Design review of an antibody Fv against a Methylobacterium HEAT repeat protein

An arginine at the end of a helix marks this site on the HEAT repeat domain-containing protein from Methylobacterium. Acidic residues flank it, and a hydrophobic helical surface lies alongside.

Target sequence: MIAPCDQFGPWRPDITDAERLARLRSLRAIAHLTLGPRGEAFAVALRLSERDPDQLPVALRALDALAPLDRRQVLASFASLHRTTA

Starting Fv: VH: EVQLVESGGGLVQPGGSLRLSCAASGYTSTFRLINWVRQAPGKGLEWVGDINPSIGSTNYNQNFKDRFTISRDKSKNTAYLQMNSLRAEDTAVYYCARVTATIFGGPFIAYWGQGTLVTVSS VL: DIQMTQSPSSLSASVGDRVTITCRASESISFGFLILLNWFQQKPGKAPKLLIYSASNLQSGVPSRFSGSGSGTDFTLTISSLQPEDFATYYCHQSLSDSSAFGQGTKVEIK

Predicted starting complex, target first:
Amino acid sequence: MIAPCDQFGPWRPDITDAERLARLRSLRAIAHLTLGPRGEAFAVALRLSERDPDQLPVALRALDALAPLDRRQVLASFASLHRTTA
Amino acid sequence: EVQLVESGGGLVQPGGSLRLSCAASGYTSTFRLINWVRQAPGKGLEWVGDINPSIGSTNYNQNFKDRFTISRDKSKNTAYLQMNSLRAEDTAVYYCARVTATIFGGPFIAYWGQGTLVTVSS
Amino acid sequence: DIQMTQSPSSLSASVGDRVTITCRASESISFGFLILLNWFQQKPGKAPKLLIYSASNLQSGVPSRFSGSGSGTDFTLTISSLQPEDFATYYCHQSLSDSSAFGQGTKVEIK
């Protein structure tokens, strides 16, 4: 399983601002769809990061604070999306 | 050290226009969310709007969005506040300010310029 | 948009007094550990100075007599023992980016 900071994460320094924004929006959509209220802190942190890259560490903290199964589901859904486009 | 310097303030007649500049400098990146905040004499702080200078996206206080436009020039590390149809009540000191964050909390305004005075008077 | 209401708008106090200023948001600005409320101090002719971020985190260089608390919609700034240099205007600020707003301010004056 690829960690969020690996190949597909929005926090990679070697991606364009446009690509980072797309990844953040995708993650936020996945959080809403799969977690609903349980993902609210993560979704808010992602929304803040869409406007301010300095928020990315806060978004990682919010991801790590999710329940283990919720975190796994979000990451699996995100990785699956990127495997189909790679 | 991050520094923000506003310029372009001055005296203008009602109905006139003025463009303010916010030049950012320092050893860290200058492509971070920039806010415009104003303060009328003897009054409180009022958020005008912000811009992400990397992608150009903006948000506005609804009270200003029909008369004020925020833009940027990436090559100059500069944000602008274009103010049109100015009124006496727009007289204020205008600050630009930069948001930062820590792992301990979300965004906060940590760096302020010195402010530039705009006076709208006939 | 989220409205921020401070109370009181002004107060008079003596050096050594405990001072409490409150701030209410029109909707919650707490999201777990993310608490999007900040406090600023402003003296005449100067730009605002950050005191507290994320409701309760003291900014570097700010004296420990300043503290912040609260969550959800209700927040408090406390100065435990007022000093002469603390006579200023204090603002709360919410930093949820598409609706950023300041409270009206609380002027703290010498009695």
């Amino acid at each position: 399983m690829i960690a969020p900071c690996d190949q597909f994460g929005p926090w990679r320094p070697d991606i364009t601002d446009a690509e980072r924004l797309a990844r953040l929006r995708s993650l936020r959509a996945i959080a809403h769809l799969t977690l609903g209220p349980r993902g609210e802190a993560f979704a808010v942190a992602l929304r803040l990061s869409e406007r301010d890259p300095d928020q990315l560490p806060v978004a990682l903290r919010a991801l790590d604070a999710l329940a283990p199964l919720d975190r796994r589901q979000v990451l699996a859904s995100f990785a699956s999306l990127h495997r189909t486009t790679a | 050290e991050v520094q923000l310097v506003e310029s372009g303030g001055g005296l203008v007649q009602p109905g006139g226009s003025l463009r303010l500049s916010c030049a950012a400098s320092g050893y860290t990146s200058t492509f971070r969310l920039i806010n415009w905040v104003r303060q009328a004499p003897g009054k409180g702080l009022e958020w005008v709007g912000d811009i992400n200078p990397s992608i150009g996206s903006t948000n506005y206080n609804q009270n200003f969005k029909d008369r004020f436009t925020i833009s940027r020039d990436k090559s100059k590390n500069t944000a602008y506040l274009q103010m049109n149809s100015l009124r006496a009540e727009d007289t204020a000191v205008y600050y630009c300010a930069r948001v930062t964050a820590t792992i301990f909390g979300g965004p906060f305004i940590a760096y302020w310029g010195q402010g530039t005075l705009v006076t709208v008077s006939s | 948009d989220i409205q921020m209401t401070q109370s009181p708008s002004s107060l008079s106090a003596s050096v050594g007094d405990r001072v409490t200023i409150t701030c209410r948001a029109s909707e919650s600005i707490s999201f777990g550990f993310l608490i999007l409320l900040n406090w600023f101090q402003q003296k005449p002719g100067k730009a605002p100075k950050l005191l507290i971020y994320s409701a309760s985190n003291l900014q570097s260089g700010v004296p420990s007599r300043f503290s912040g608390s609260g969550s959800g919609t209700d927040f408090t700034l406390t100065i435990s023992s007022l000093q002469p240099e603390d006579f200023a205007t204090y603002y709360c600020h919410q930093s949820l980016s598409d609706s950023s707003a300041f409270g009206q301010g609380t002027k703290v004056e010498i009695k």

Numbering is sequential along each chain and follows no antibody scheme. Every structure and binding outcome here is computed, not measured.

At the start, that arginine, target R51, forms a salt bridge with heavy-chain D50, while heavy-chain R32 pairs with target D54. Light-chain F31, F33, L34 and L36, all in CDR-L1, cover the target surface around V44, L48 and V58. Each candidate is made from the running best, initially this design.

Candidate 1. The heavy-chain T102V variant's predicted affinity probably stays level with the running best. This CDR-H3 threonine only grazes target V58, and the similarly sized valine just brushes target D54, Q55 and V58. The hydroxyl seems to matter little, and the mutation is not kept.

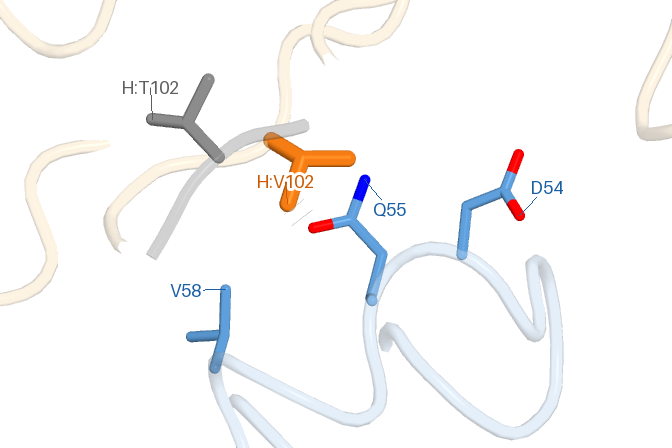
Heavy-chain T102V is shown near target D54, Q55 and V58, with the old side chain gray, the new one orange and target residues blue. These views use one predicted model apiece and draw its polar contacts as dashes; the text follows the consensus of the predictions, so the two can differ.

Candidate 2. With light-chain F33Y in place, the binder is predicted to underperform the running best. Phenylalanine rests against target V58, R61 and A62. Tyrosine adds a hydrogen bond to the A62 backbone but gives up V58, perhaps because accommodating the hydroxyl shifts the ring. Phenylalanine stays.

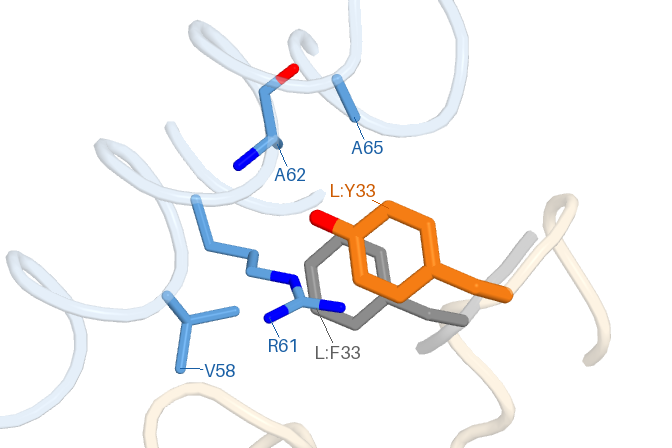
Light-chain F33Y is shown with target V58, R61, A62 and A65.

Candidate 3. In the prediction, heavy-chain V99T + light-chain F31K appears to boost binding. Lysine keeps the ring's packing against target E40 and V44, loses A41 and adds a salt bridge to E40, a plausible fit for the acidic edge of a hydrophobic patch. Heavy-chain position 99 remains marginal, but its neighbours R98 and T100 gain a salt bridge and a hydrogen bond, respectively, to target D54. Either mutation could contribute, and both are carried forward.

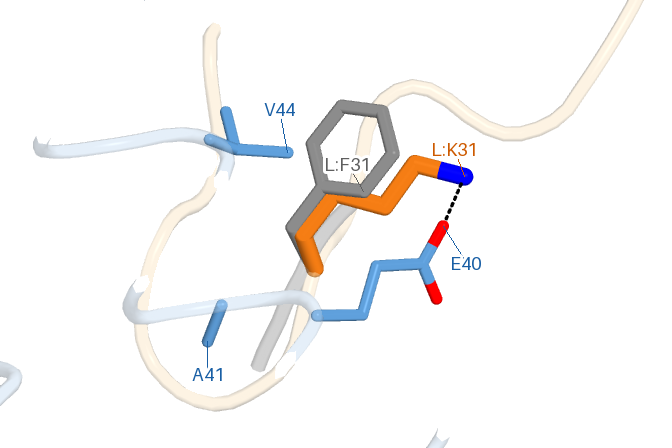
Light-chain F31K is shown with target E40, A41 and V44.

Candidate 4. For the heavy-chain N59E variant, the modelled strength of binding persists. In CDR-H2, glutamate packs against target R51, which asparagine only skims in the running best. No salt bridge appears despite the opposite charges, which may explain the lack of gain. Asparagine stays.

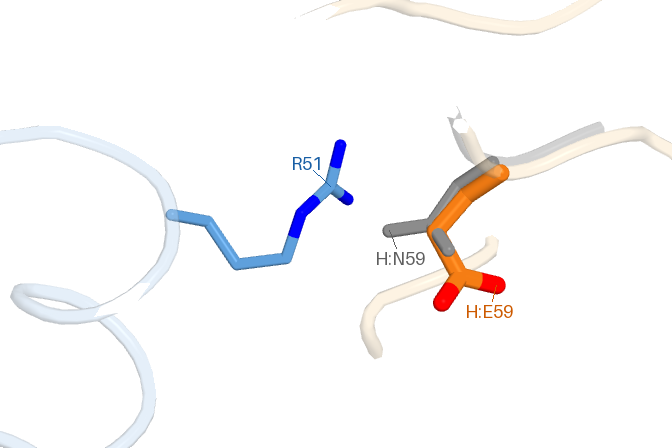
Heavy-chain N59E is shown beside target R51.

Candidate 5. The light-chain L36M+S97R variant's predicted affinity probably sinks far below the running best. Methionine settles against target L48, which leucine only brushes. In CDR-L3, arginine loses serine's faint contacts with target R47 and R51, and light-chain L96 loses its backbone hydrogen bond to R47. Repulsion between arginines is plausible, though neither mutation is tested alone. Both are dropped.

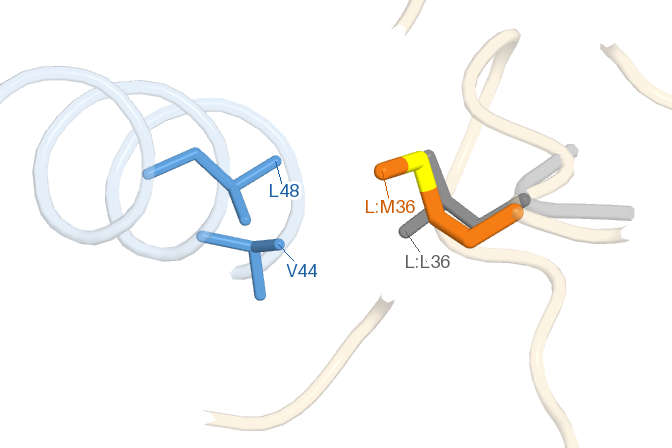
Light-chain L36M is shown with target V44 and L48.

Candidate 6. With light-chain L34V in place, the binder is expected to underperform the running best. Leucine lies against target A41, V44 and A45, whereas valine scarcely reaches A41, V44 and V58. The shorter side chain probably leaves this hydrophobic surface underfilled, and leucine stays.

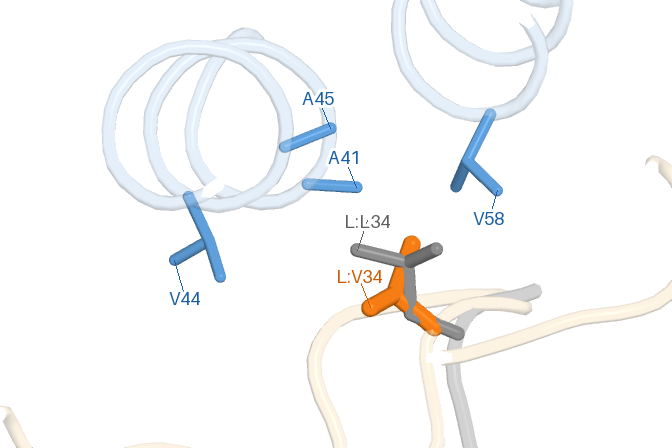
Light-chain L34V is shown with target A41, V44, A45 and V58.

Candidate 7. As modelled, light-chain L36F appears to boost binding. Leucine's glancing contacts with target V44 and L48 become full packing, suggesting that the larger ring fills a gap. Nearby, light-chain L34 trades target V44 and A45 for V58. This candidate becomes the running best.

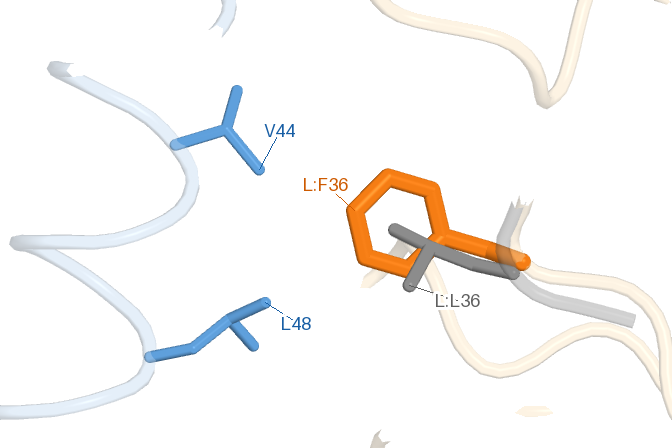
Light-chain L36F is shown with target V44 and L48.

Candidate 8. For heavy-chain L33R + light-chain L34F, the predicted strength of binding shrinks sharply. The CDR-H1 arginine keeps leucine's packing against target D52 and hydrogen-bonds to the target R51 backbone, while the phenylalanine exchanges target A41 for A45. Light-chain D98 gains a salt bridge to R51, but heavy-chain S57 and T100 lose their hydrogen bonds to target R51 and D54, respectively. Those losses may outweigh the gains, and the pair is discarded.

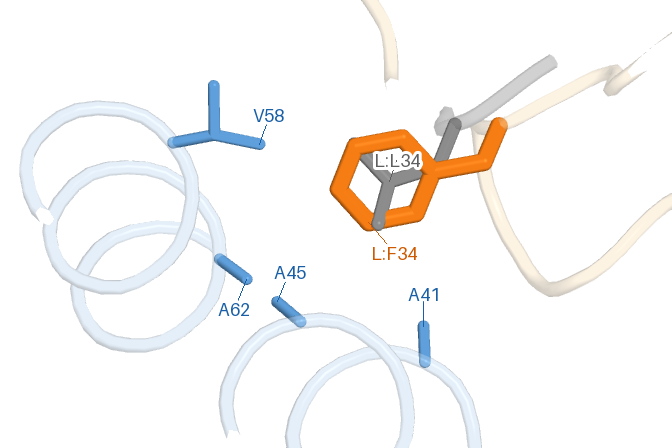
Light-chain L34F is shown with target A41, A45, V58 and A62.

Candidate 9. The heavy-chain L33W+G106H variant's computed affinity probably falls far below the running best. Tryptophan leaves target D52 to pack against R51 and bond to its backbone. Histidine reaches target L48, where glycine only skimmed Q55. Heavy-chain S57 and T100 again lose their hydrogen bonds, so the added bulk may displace the loops. Neither mutation is kept.

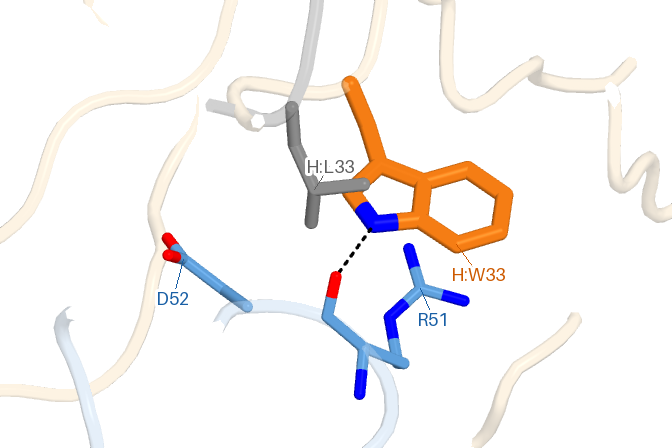
Heavy-chain L33W is shown with target R51 and D52.

Candidate 10. With heavy-chain F31T in place, the binder is predicted to match the running best. This CDR-H1 phenylalanine has no consistent target contact, and threonine only grazes target P53, so there seems little to lose or gain. The running best is unchanged.

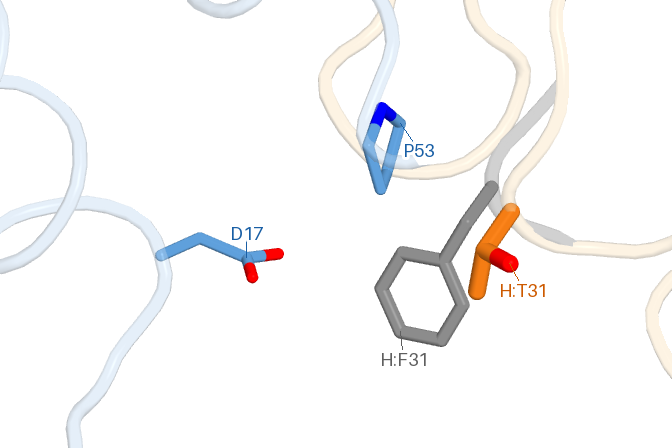
Heavy-chain F31T is shown with target D17 and P53.

Candidate 11. Light-chain L34V, now alongside light-chain F36, again appears to compromise predicted binding. Leucine's packing against target A41 and V58 dwindles to a faint touch on V58. Hydrogen bonds from heavy-chain S54 to target D17 and from the heavy-chain F104 backbone to target R61 also disappear. Valine seems too short in either setting, and leucine stays.

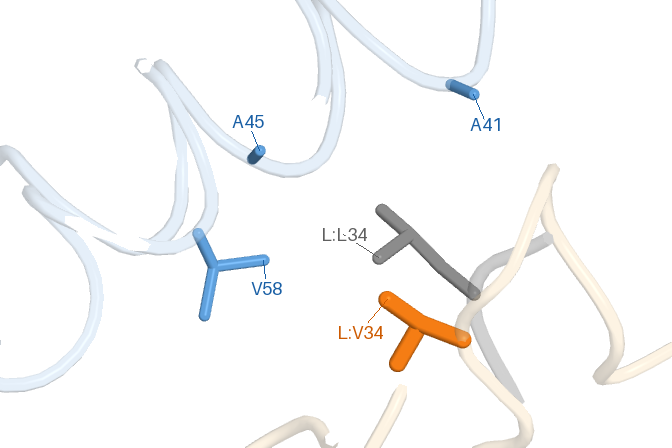
Light-chain L34V is shown with target A41, A45 and V58.

Candidate 12. For the light-chain F36Y+S95T variant, the expected strength of binding holds. Tyrosine covers target V44 and L48 as phenylalanine does, and threonine, like serine, only brushes L48. Either aromatic ring seems to suit this patch, but the pair is not adopted.

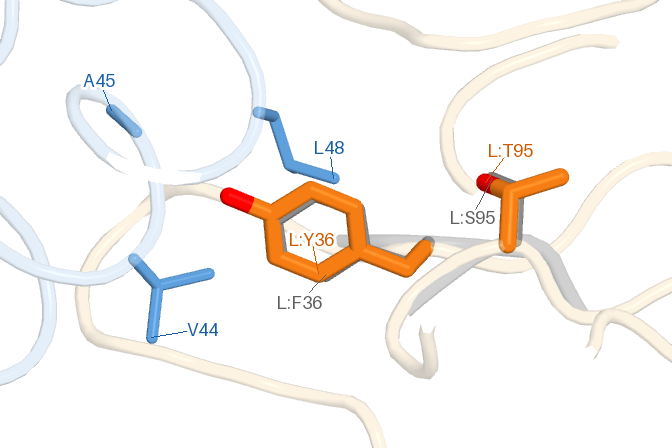
Light-chain F36Y+S95T is shown with target V44, A45 and L48.

Candidate 13. The heavy-chain L33Q variant's predicted affinity probably sinks below the running best. Leucine packs against target D52, while glutamine makes only slight contact with target R51 and D52. Despite the charged surroundings, leucine's shape apparently serves better than a polar group, and it stays.

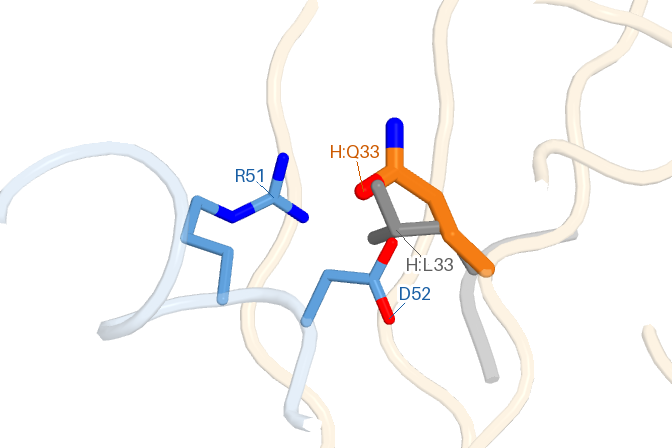
Heavy-chain L33Q is shown with target R51 and D52.

Candidate 14. With heavy-chain I103V + light-chain K31F in place, the binder underperforms the running best in the prediction. Valine preserves isoleucine's backbone hydrogen bond to target R61. The restored phenylalanine covers target E40, A41 and V44 but cannot form lysine's salt bridge, and heavy-chain S54, T100 and F104 lose hydrogen bonds. The missing charge is a plausible cause, though this pair alone cannot establish it. Both mutations are dropped.

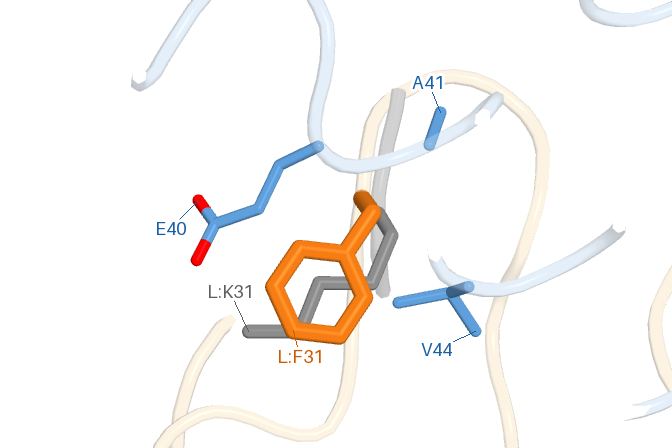
Light-chain K31F is shown with target E40, A41 and V44.

Candidate 15. As computed, heavy-chain G105L + light-chain L96V appears to weaken binding. The new CDR-H3 leucine, like glycine, only skims the target around V58 and R61, and the valine retains the backbone hydrogen bond to target R47. Heavy-chain S54, T100 and I103 lose hydrogen bonds, possibly because replacing glycine reshapes the loop. The effects cannot be separated, and neither mutation is kept.

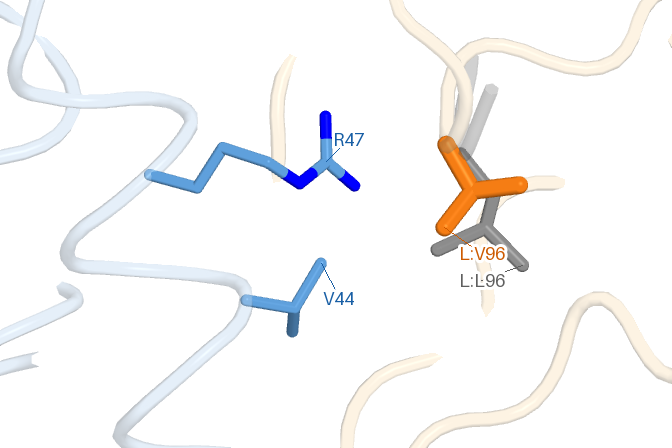
Light-chain L96V is shown with target V44 and R47.

Candidate 16. For heavy-chain G105V + light-chain L34F, the modelled strength of binding shrinks greatly. Valine, like glycine, hardly meets the target, while phenylalanine adds target A45 and A62 to leucine's A41 and V58. However, heavy-chain L33 comes off target D52, and heavy-chain S54 and T100 lose hydrogen bonds. Bulk at either position may unseat the heavy chain, and the pair is discarded.

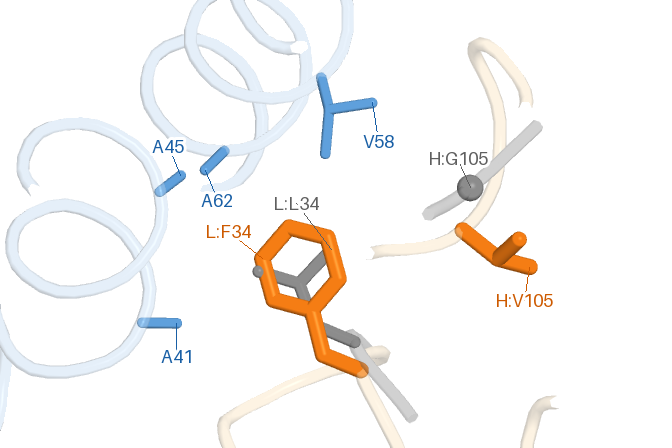
Light-chain L34F + heavy-chain G105V is shown with target A41, A45, V58 and A62.

Candidate 17. The heavy-chain I103V variant's predicted affinity probably stays level with the running best. Its hydrogen bond to target R61 uses the backbone and survives the shorter side chain. This points to light-chain K31F as the likely liability in candidate 14. Isoleucine stays.

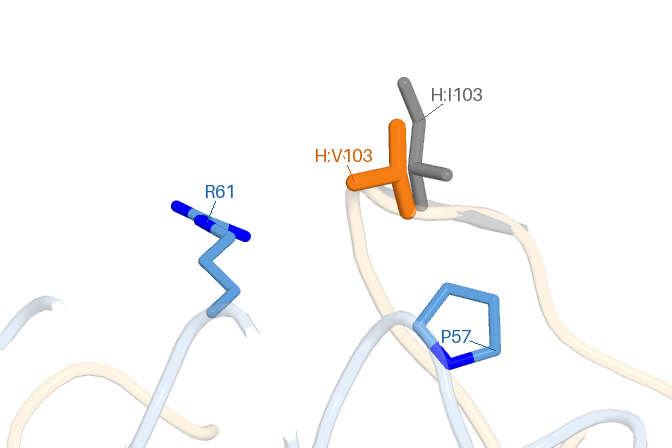
Heavy-chain I103V is shown with target P57 and R61.

Candidate 18. With heavy-chain T99V+F104H in place, the binder is expected to match the running best. Valine, like threonine, only grazes target D52 and D54. Histidine loses phenylalanine's backbone hydrogen bond to target R61 with no evident net cost. Unless the mutations offset each other, the threonine from candidate 3 contributes little. Neither is adopted.

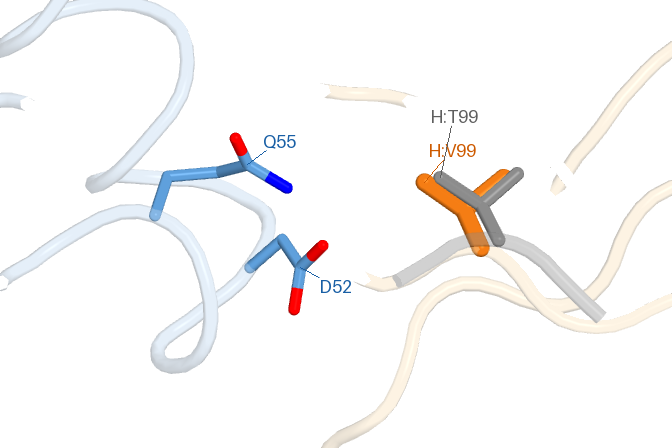
Heavy-chain T99V is shown with target D52 and Q55.

The overall best is candidate 7, carrying heavy-chain V99T and light-chain F31K+L36F. It is predicted to bind far better than the start, and its interface is modelled with confidence.

Final Fv: VH: EVQLVESGGGLVQPGGSLRLSCAASGYTSTFRLINWVRQAPGKGLEWVGDINPSIGSTNYNQNFKDRFTISRDKSKNTAYLQMNSLRAEDTAVYYCARTTATIFGGPFIAYWGQGTLVTVSS VL: DIQMTQSPSSLSASVGDRVTITCRASESISKGFLIFLNWFQQKPGKAPKLLIYSASNLQSGVPSRFSGSGSGTDFTLTISSLQPEDFATYYCHQSLSDSSAFGQGTKVEIK

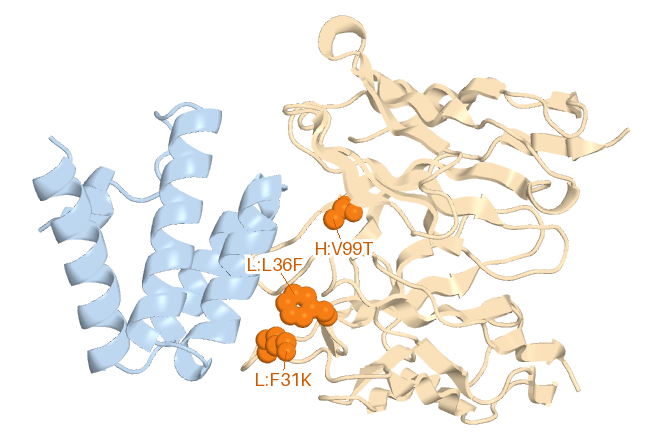
The final complex is shown with the target pale blue, the binder pale orange and side chains that differ from the start as orange spheres.

Against this target, the predictions favor a CDR-L1 that combines a positive charge with well-sized hydrophobic side chains. That means lysine at light-chain 31 for target E40, an aromatic ring at light-chain 36 over target V44 and L48, leucine at light-chain 34 against target A41 and V58, and phenylalanine at light-chain 33 against target R61, A62 and A65.

They also favor preserving the polar contacts. Heavy-chain D50, N52 and S57 hold target R51, heavy-chain R32 and T100 hold target D54, and heavy-chain L33 packs against target D52 between them. The CDR-H3 backbone engages target R61, while light-chain D98 and the L96 backbone engage target R47.

The mutations to avoid are light-chain L34V and F33Y, heavy-chain L33Q and probably removal of light-chain K31. On the weaker evidence of paired mutations, the predictions also disfavor arginine at light-chain 97 and extra bulk at light-chain 34 or heavy-chain 33, 105 and 106. New packing seems a poor trade when it costs the heavy chain its hydrogen bonds to target R51 or D54.